The binder covers a surface of the DUF4031 domain-containing protein from Nocardioidaceae where a helix meets several strands and loops. Arginines give this patch positive charge, while a tyrosine, histidines and small uncharged residues offer places for side chains to rest.

Target sequence: MIYIDDMQRPAQVGPVEGVWSHLLSDLPGEAGTAELLAFAERLGIDARWIQNAGTATEHFDVREPTRQRALALGATPVRYGREVAAITMAKRSALP

The starting design is a helical minibinder of 63 residues: MLSEEEIERFGEALEADDPQSEALARRLLREFGSEARAAIRFFYEFSPDPAAKERLRRRFLGQ

Computed backbone of the complex, before any changes:
């Protein structure tokens, strides 16, 4: 399942200033990476921007307009902090 | 145990680059030990700001 959180924090990421949140999968391992990359491609996000690839905290940083498109494409809203931490803990426990 | 509100304020303090925010972060580390360190690692891993990530690594994560 693809989640989109609500961190919505102002930050400069490289040359791009924006209000940022996170796009992540709840699936562990390569299945989660594939699901996340496929969803990011639908959003027009270059795969090279993936963060922490291959780990339980694998995600994309997304600006607010992209967050809104992710919701429109069916990403499940989740709260930044404890809820995202719970997802990452479950993913970590499922890795061999 | 850190409350959800304390965790949120901690995350905001960790992203800021000012002496008051750093002092708050260090106080929470003294008071909550491993729980505060785990929270710092979470915020480090999800921070989109490279400068903030490097500050967190240097100041709080040891390497």
């Amino acid at each position: 399942m693809i989640y989109i959180d609500d961190m919505q924090r102002p930050a400069q990421v490289g040359p791009v200033e924006g209000v940022w949140s996170h796009l992540l999968s709840d699936l562990p391992g390569e299945a989660g990476t594939a699901e996340l990359l496929a969803f990011a491609e639908r959003l027009g996000i270059d795969a090279r921007w993936i963060q922490n690839a291959g780990t339980a905290t694998e995600h994309f940083d997304v600006r607010e307009p992209t967050r809104q498109r992710a919701l429109a494409l069916g990403a499940t809203p989740v709260r930044y902090g404890r809820e995202v931490a719970a997802i990452t803990m479950a993913k970590r426990s499922a890795l061999p | 145990m850190l409350s959800e509100e304390e965790i949120e304020r901690f995350g905001e303090a960790l992203e800021a680059d000012d002496p008051q925010s750093e002092a708050l972060a260090r106080r929470l580390l003294r008071e909550f030990g491993s729980e505060a360190r785990a929270a710092i690692r979470f915020f480090y891993e999800f921070s989109p700001d490279p400068a903030a990530k490097e500050r967190l690594r240097r100041r709080f994560l040891g390497q």

Its third helix makes most of the contacts. Binder residues F42 and F43 lie against the target's Y80, F46 reaches the target's H22 and H59, and E45 and P48 add contacts on either side. On the binder's first helix, E4 and E15 form salt bridges with the target's R82 and R9, respectively.

All structures here, and all verdicts on whether an edit helps, hurts or maintains binding, are computed rather than measured. Each mutant is built on and compared with the current lead, initially the starting design.

## Mutant 1: position 3

The edit is S to T at position 3, a loop serine with no consistent target contact. The mutant scores level with the starting design, which remains the current lead. The threonine only grazes the target's R82, so its extra methyl group probably has little to do.

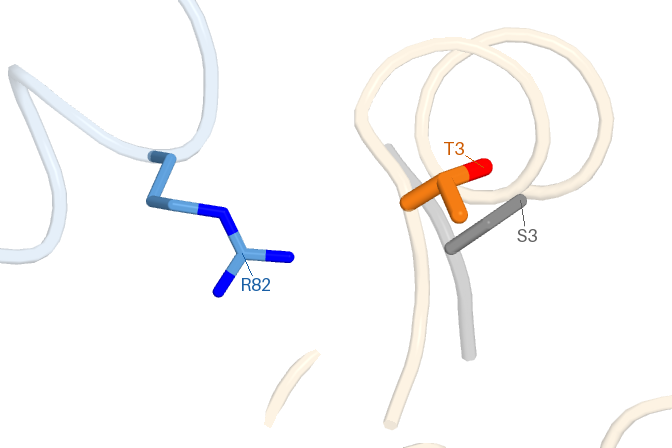
S to T at position 3 beside the target's R82, with the old side chain in gray, the new one in orange and the target residue in blue. Dashes in these pictures mark polar contacts in a single prediction; the description keeps to bonds found in a majority of the models.

## Mutant 2: positions 2 and 7

L to M at position 2 comes with I to F at position 7, in the first helix. Neither old residue touches the target steadily. This pair is predicted to bind more tightly and becomes the current lead.

F7 lies against the target's G81 and R82. That arginine also gains backbone hydrogen bonds with binder residues M2 and S3, and a salt bridge with the binder's E35. Glycine has no side chain, which plausibly leaves room for a flat ring, but this comparison cannot divide the credit between the edits.

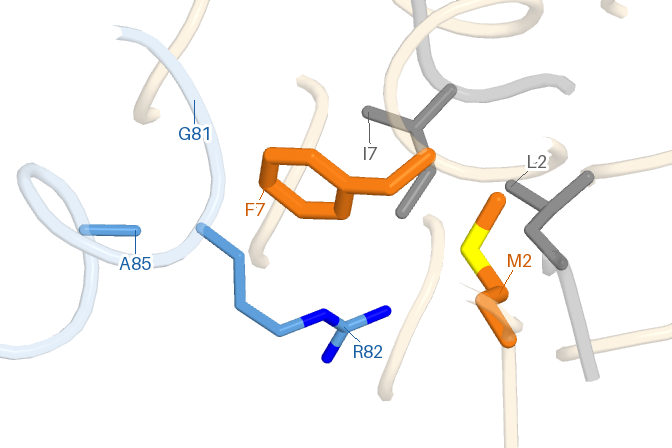
I to F at position 7 and L to M at position 2, with the target's G81, R82 and A85.

## Mutant 3: position 8

E to D at position 8 shortens a first-helix acid that pairs with the target's R79. The calculation favors it, and D8 joins the current lead. The salt bridge to R79 persists, while the binder's E4 loses its bridge to the target's R82. These contacts do not explain the gain.

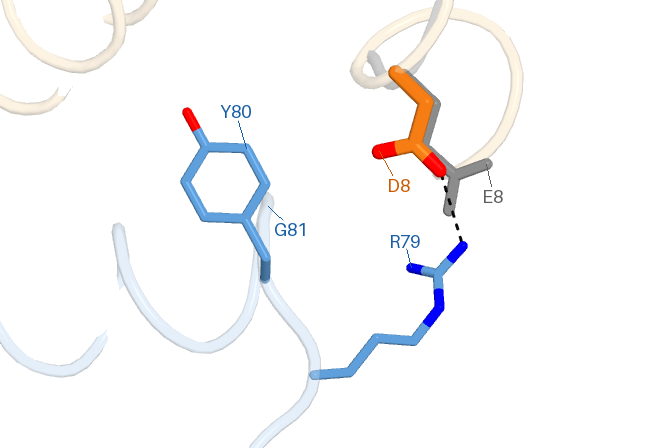
E to D at position 8, with the target's R79, Y80 and G81.

## Mutant 4: positions 15 and 45

The same swap, E to D, is made at positions 15 and 45. E15 pairs with the target's R9, and E45 hydrogen-bonds to the target's N52 and T57. Predicted binding is about unchanged, and neither edit is kept. Both aspartates retain those interactions, suggesting that either length of acid can reach.

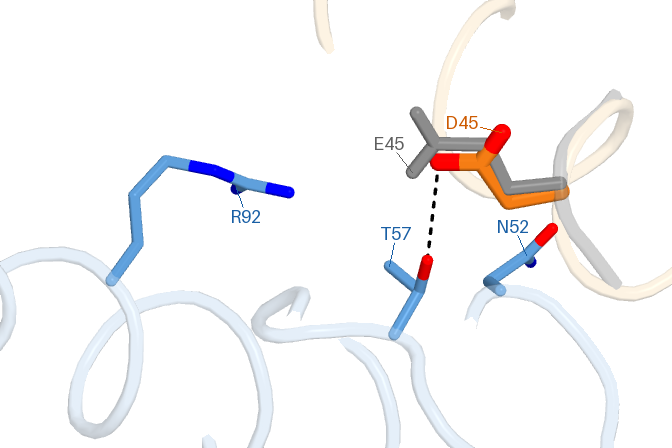
E to D at position 45, with the target's N52, T57 and R92.

## Mutant 5: positions 42 and 46

Here the edits are F to V at position 42 and F to L at position 46. On the target, F42 covers Y80, G81, V84 and A85, while F46 sits among H22, T57, H59, V84 and T88. The mutant scores far below the current lead and is dropped.

V42 meets the target's A85, T88 and M89 instead, and L46 keeps only the two histidines. Both replacements are hydrophobic, so the likely problem is the lost size and shape of one or both rings.

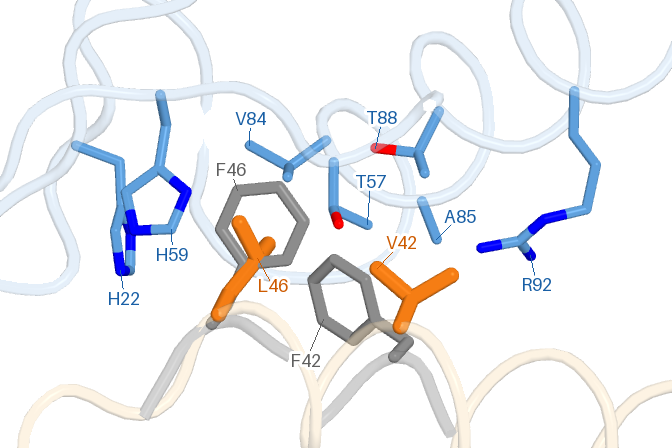
F to L at position 46 and F to V at position 42, with target residues including H22, H59, V84 and A85.

## Mutant 6: positions 3 and 42

S to D at position 3 accompanies F to P at position 42. S3 brushes the target's R82, and F42 spans the patch around the target's Y80 and V84. The calculation strongly disfavors the pair, so the current lead stands.

No reliable bound arrangement emerges. Proline is the likelier culprit, since it removes the ring and tends to disrupt helices, though it is not tested alone.

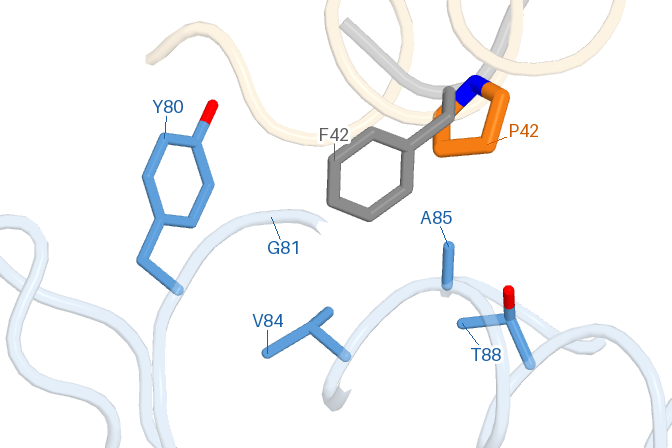
F to P at position 42, with the target's Y80, G81, V84, A85 and T88.

## Mutant 7: position 43

F to Y at position 43 adds a hydroxyl to a ring resting on the target's Y80. By the score this is roughly a tie, and the current lead keeps F43. The tyrosine also rests on Y80, and although some contacts shift elsewhere, either ring appears to serve.

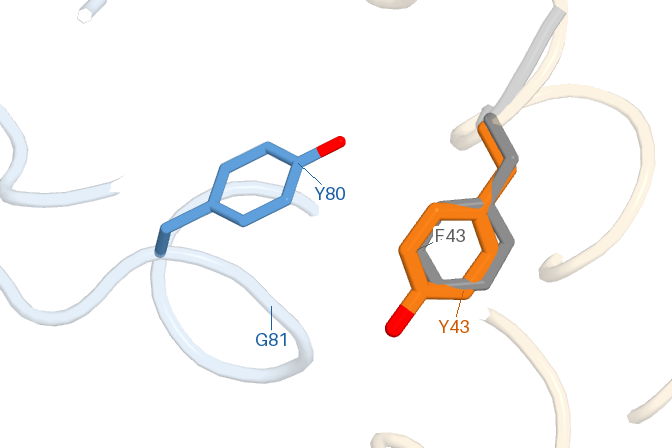
F to Y at position 43, with the target's Y80 and G81.

## Mutant 8: position 7

F to Q at position 7 puts a polar amide in place of the ring lying on the target's G81 and R82. The edit is predicted to destabilize the complex greatly and is discarded.

Q7 hydrogen-bonds to R82, but the ring's packing is gone. The binder also loses M2's bond to R82 and the salt bridges from E4 and D8 to the target's R79. The ring may help position this whole end of the binder.

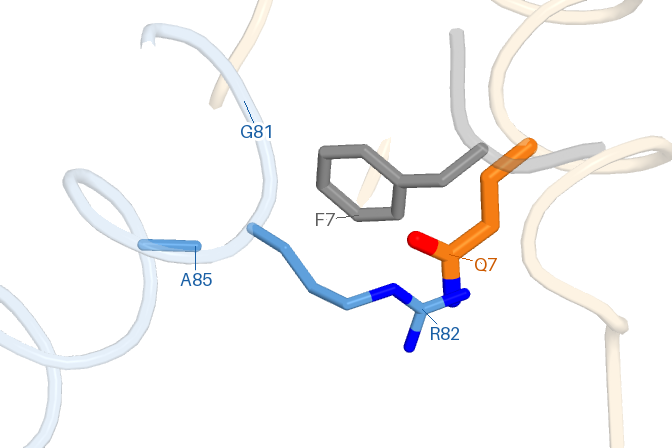
F to Q at position 7, with the target's G81, R82 and A85.

## Mutant 9: positions 7 and 48

F to Q at position 7 now comes with P to Y at position 48. F7 touches the target's G81 and R82, and the loop residue P48 nestles against the target's M7, V13 and D61. Far inferior by the score, this mutant is set aside.

The binder cannot be placed with confidence. Because Q7 is already very costly alone, the result says little about tyrosine at position 48.

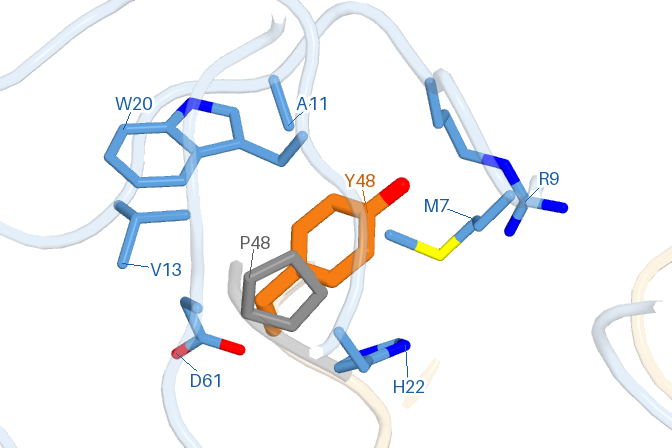
P to Y at position 48, with target residues including M7, V13, W20 and D61.

## Mutant 10: positions 15, 43 and 46

This mutant combines E to N at position 15 with F to V at positions 43 and 46. The old residues contact the target's R9, Y80 and the site around H22 and H59, respectively. It is predicted to bind much more weakly, and nothing carries forward.

Its position on the target is too uncertain to read contacts from. Losing a charge and two rings could account for the result, as could valine's poor fit to helices.

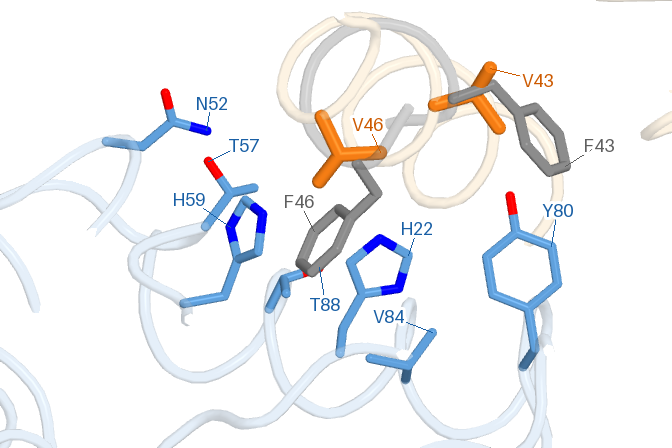
F to V at positions 46 and 43, with target residues including H22, H59, Y80 and V84.

## Mutant 11: position 2

M to S at position 2 changes a residue that makes a backbone hydrogen bond with the target's R82. The mutant scores far below the current lead, so M2 stays.

S2 makes no lasting contact, and the binder's D8 and E35 lose their salt bridges to the target's R79 and R82. The original leucine also lacks the backbone bond, so methionine may favor a loop shape that presents it.

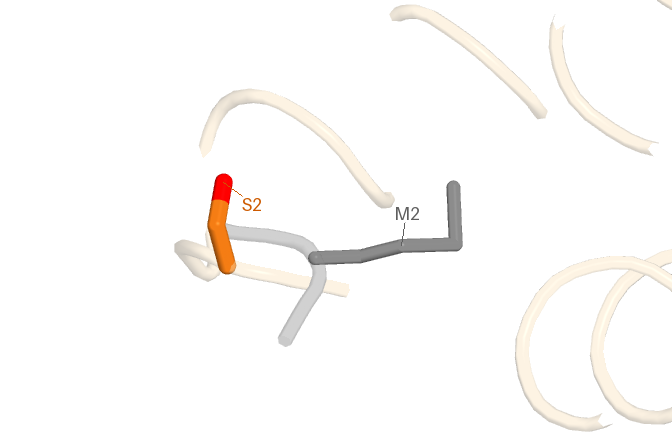
M to S at position 2, with the old binder laid onto the new pose and no target residue near enough to draw.

## Mutant 12: positions 1, 8 and 43

The edits are M to E at position 1, D to F at position 8 and F to R at position 43. On the target, M1 skims R82, D8 pairs with R79 and F43 leans on Y80. The combination is heavily disfavored by the calculation and is not kept.

Neither E1 nor F8 holds a target contact. R43 still meets Y80 but brings positive charge near the target's R9. That repulsion and the missing R79 bridge may both contribute.

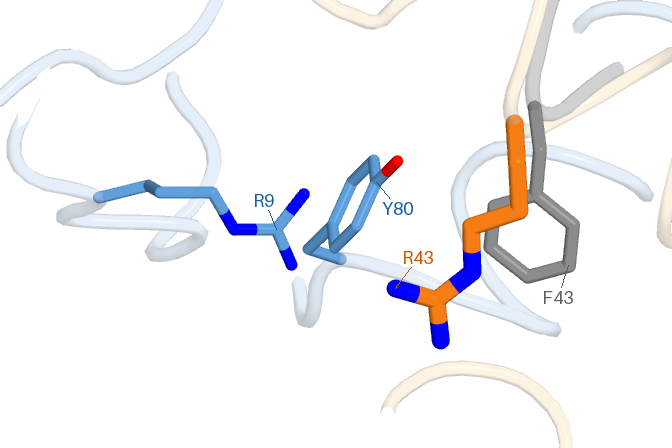
F to R at position 43, with the target's R9 and Y80.

## Mutant 13: position 4

E to W at position 4 exchanges an acid paired with the target's R79 for a large aromatic. The mutant is predicted to bind more weakly, leaving the current lead in place.

W4 settles against the target's R82 and A85, but the binder's M2 and E35 lose their hold on R82. The new packing apparently fails to repay the polar interactions it displaces.

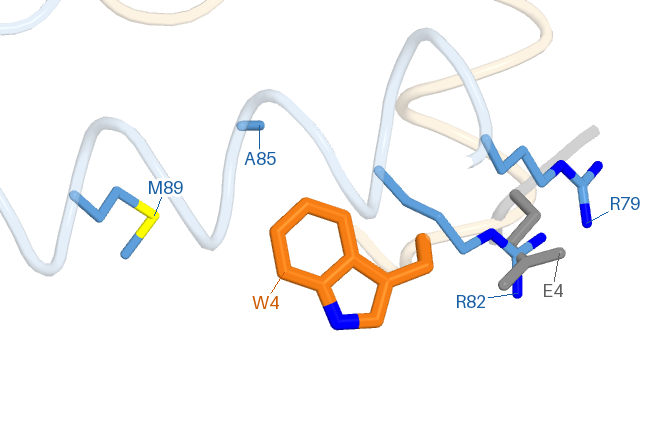
E to W at position 4, with the target's R79, R82, A85 and M89.

## Mutant 14: positions 4 and 10

E to D at position 4 arrives with F to L at position 10. E4 pairs with the target's R79, while F10 has no regular contact. Together they are predicted to stabilize the complex, and both enter the current lead.

D4 pairs with the target's R82, and L10 stays off the interface. The binder's E45 also gains a hydrogen bond to the target's N52. The shorter acid may suit R82, but L10 could equally matter through the binder's internal packing.

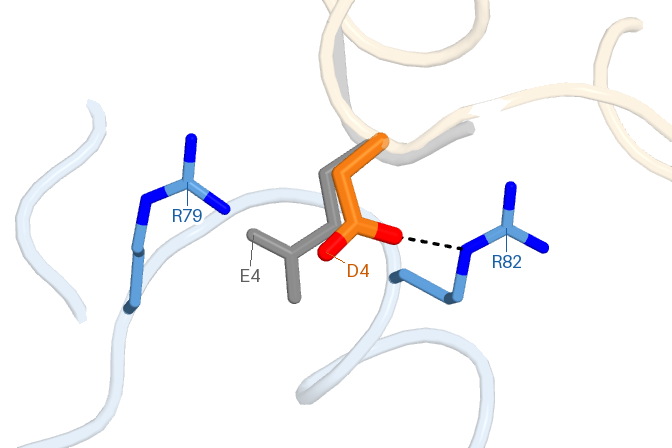
E to D at position 4, with the target's R79 and R82.

## Mutant 15: positions 15, 43 and 47

This mutant carries E to S at position 15, F to Y at position 43 and S to E at position 47. E15 pairs with the target's R9, F43 touches the target's Y80, and the loop residue S47 has no stable contact. Superior by the score, it becomes the current lead.

S15 only brushes R9, and E47 takes over the salt bridge, while Y43 stays on Y80. Since Y43 alone is neutral in mutant 7, relocating the acid is a plausible source of the gain, though no mutant isolates it.

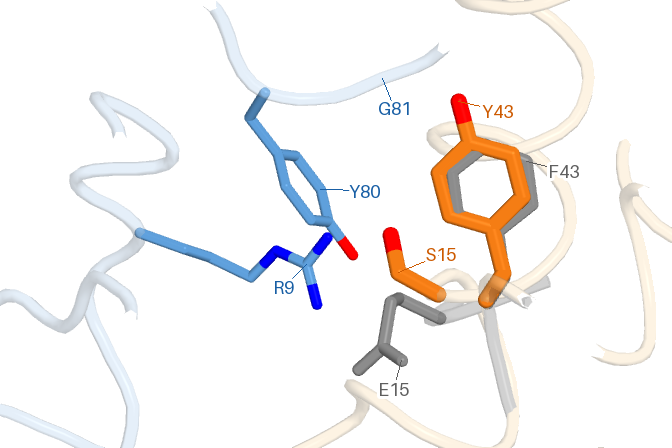
F to Y at position 43 and E to S at position 15, with the target's R9, Y80 and G81.

## Mutant 16: position 50

P to A at position 50 alters a fourth-helix residue in glancing contact with the target's Q12. The calculation shows no clear preference, and P50 remains. Alanine loses that contact, which presumably contributes little.

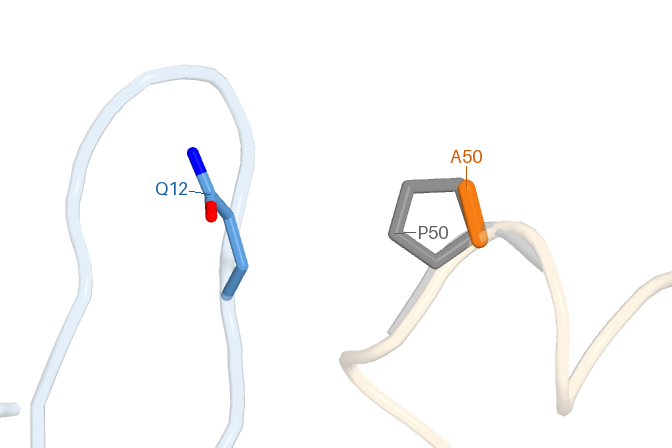
P to A at position 50, with the target's Q12.

## Mutant 17: position 31

E to R at position 31 reverses a second-helix charge that has no steady partner on the target. The mutant scores about even with the current lead and is not adopted. The arginine finds no partner either, so this charge is probably too remote to matter.

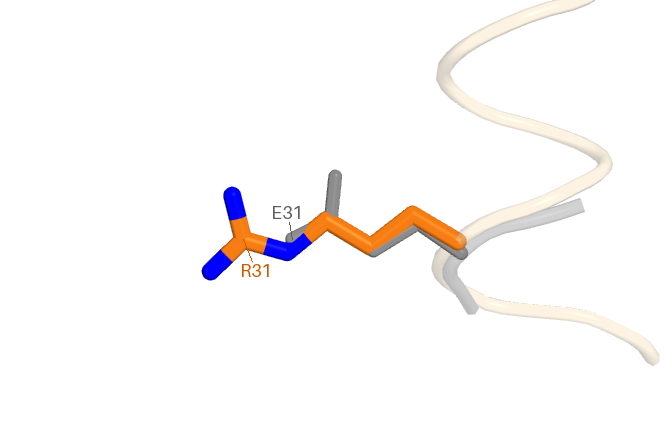
E to R at position 31, with no target residue close enough to show.

## Mutant 18: positions 3 and 46

S to D at position 3 is paired with F to S at position 46. S3 makes a backbone hydrogen bond with the target's R82, and F46 contacts the target's H22, T57, H59, Y80, V84 and T88. The mutant scores below the current lead and is dropped.

D3 keeps the bond to R82. S46 preserves a backbone hydrogen bond with H22 but rests only against Y80. The vacated site is the likely cost, despite a new salt bridge from the binder's E45 to the target's R92.

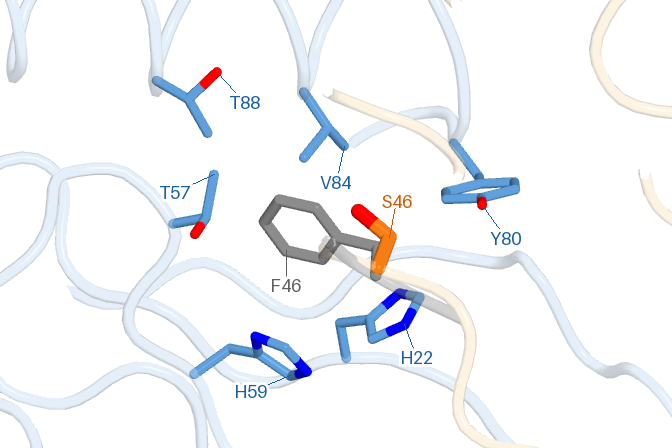
F to S at position 46, with the target's H22, T57, H59, Y80, V84 and T88.

## What this target wants

The best design overall is mutant 15, which also inherits the edits of mutants 2, 3 and 14. It scores far above the starting design, and its interface is predicted with confidence.

Final sequence: MMSDEEFDRLGEALSADDPQSEALARRLLREFGSEARAAIRFYYEFEPDPAAKERLRRRFLGQ

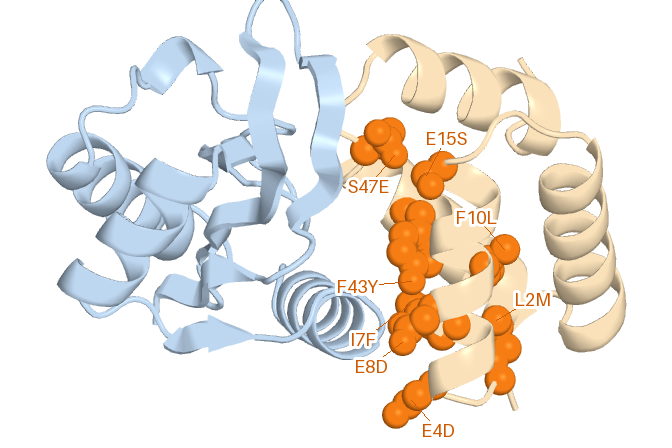
The whole final complex, with the target in pale blue, the binder in pale orange and side chains that differ from the start as orange spheres.

The predictions favor an interface built on aromatic rings. The binder's F7 lies over the target's G81 and R82, F42 covers the patch around the target's V84, and F46 fills the site beside the target's H22 and H59. Either F or Y at position 43 suits the target's Y80. The evidence is most direct for F7, since F42 and F46 change only alongside other edits.

Around these rings, the predictions favor acids within reach of the target's arginines: binder D4 and E35 for R82, D8 for R79, and E47 for R9. Methionine is preferred at position 2, where the backbone engages R82, and either acid serves at position 45.

They argue against replacing the rings with smaller or polar residues, against serine at position 2 and against tryptophan at position 4. With less certainty, because those edits come in combinations, they also discourage proline within the third helix and positive charge near the target's R9.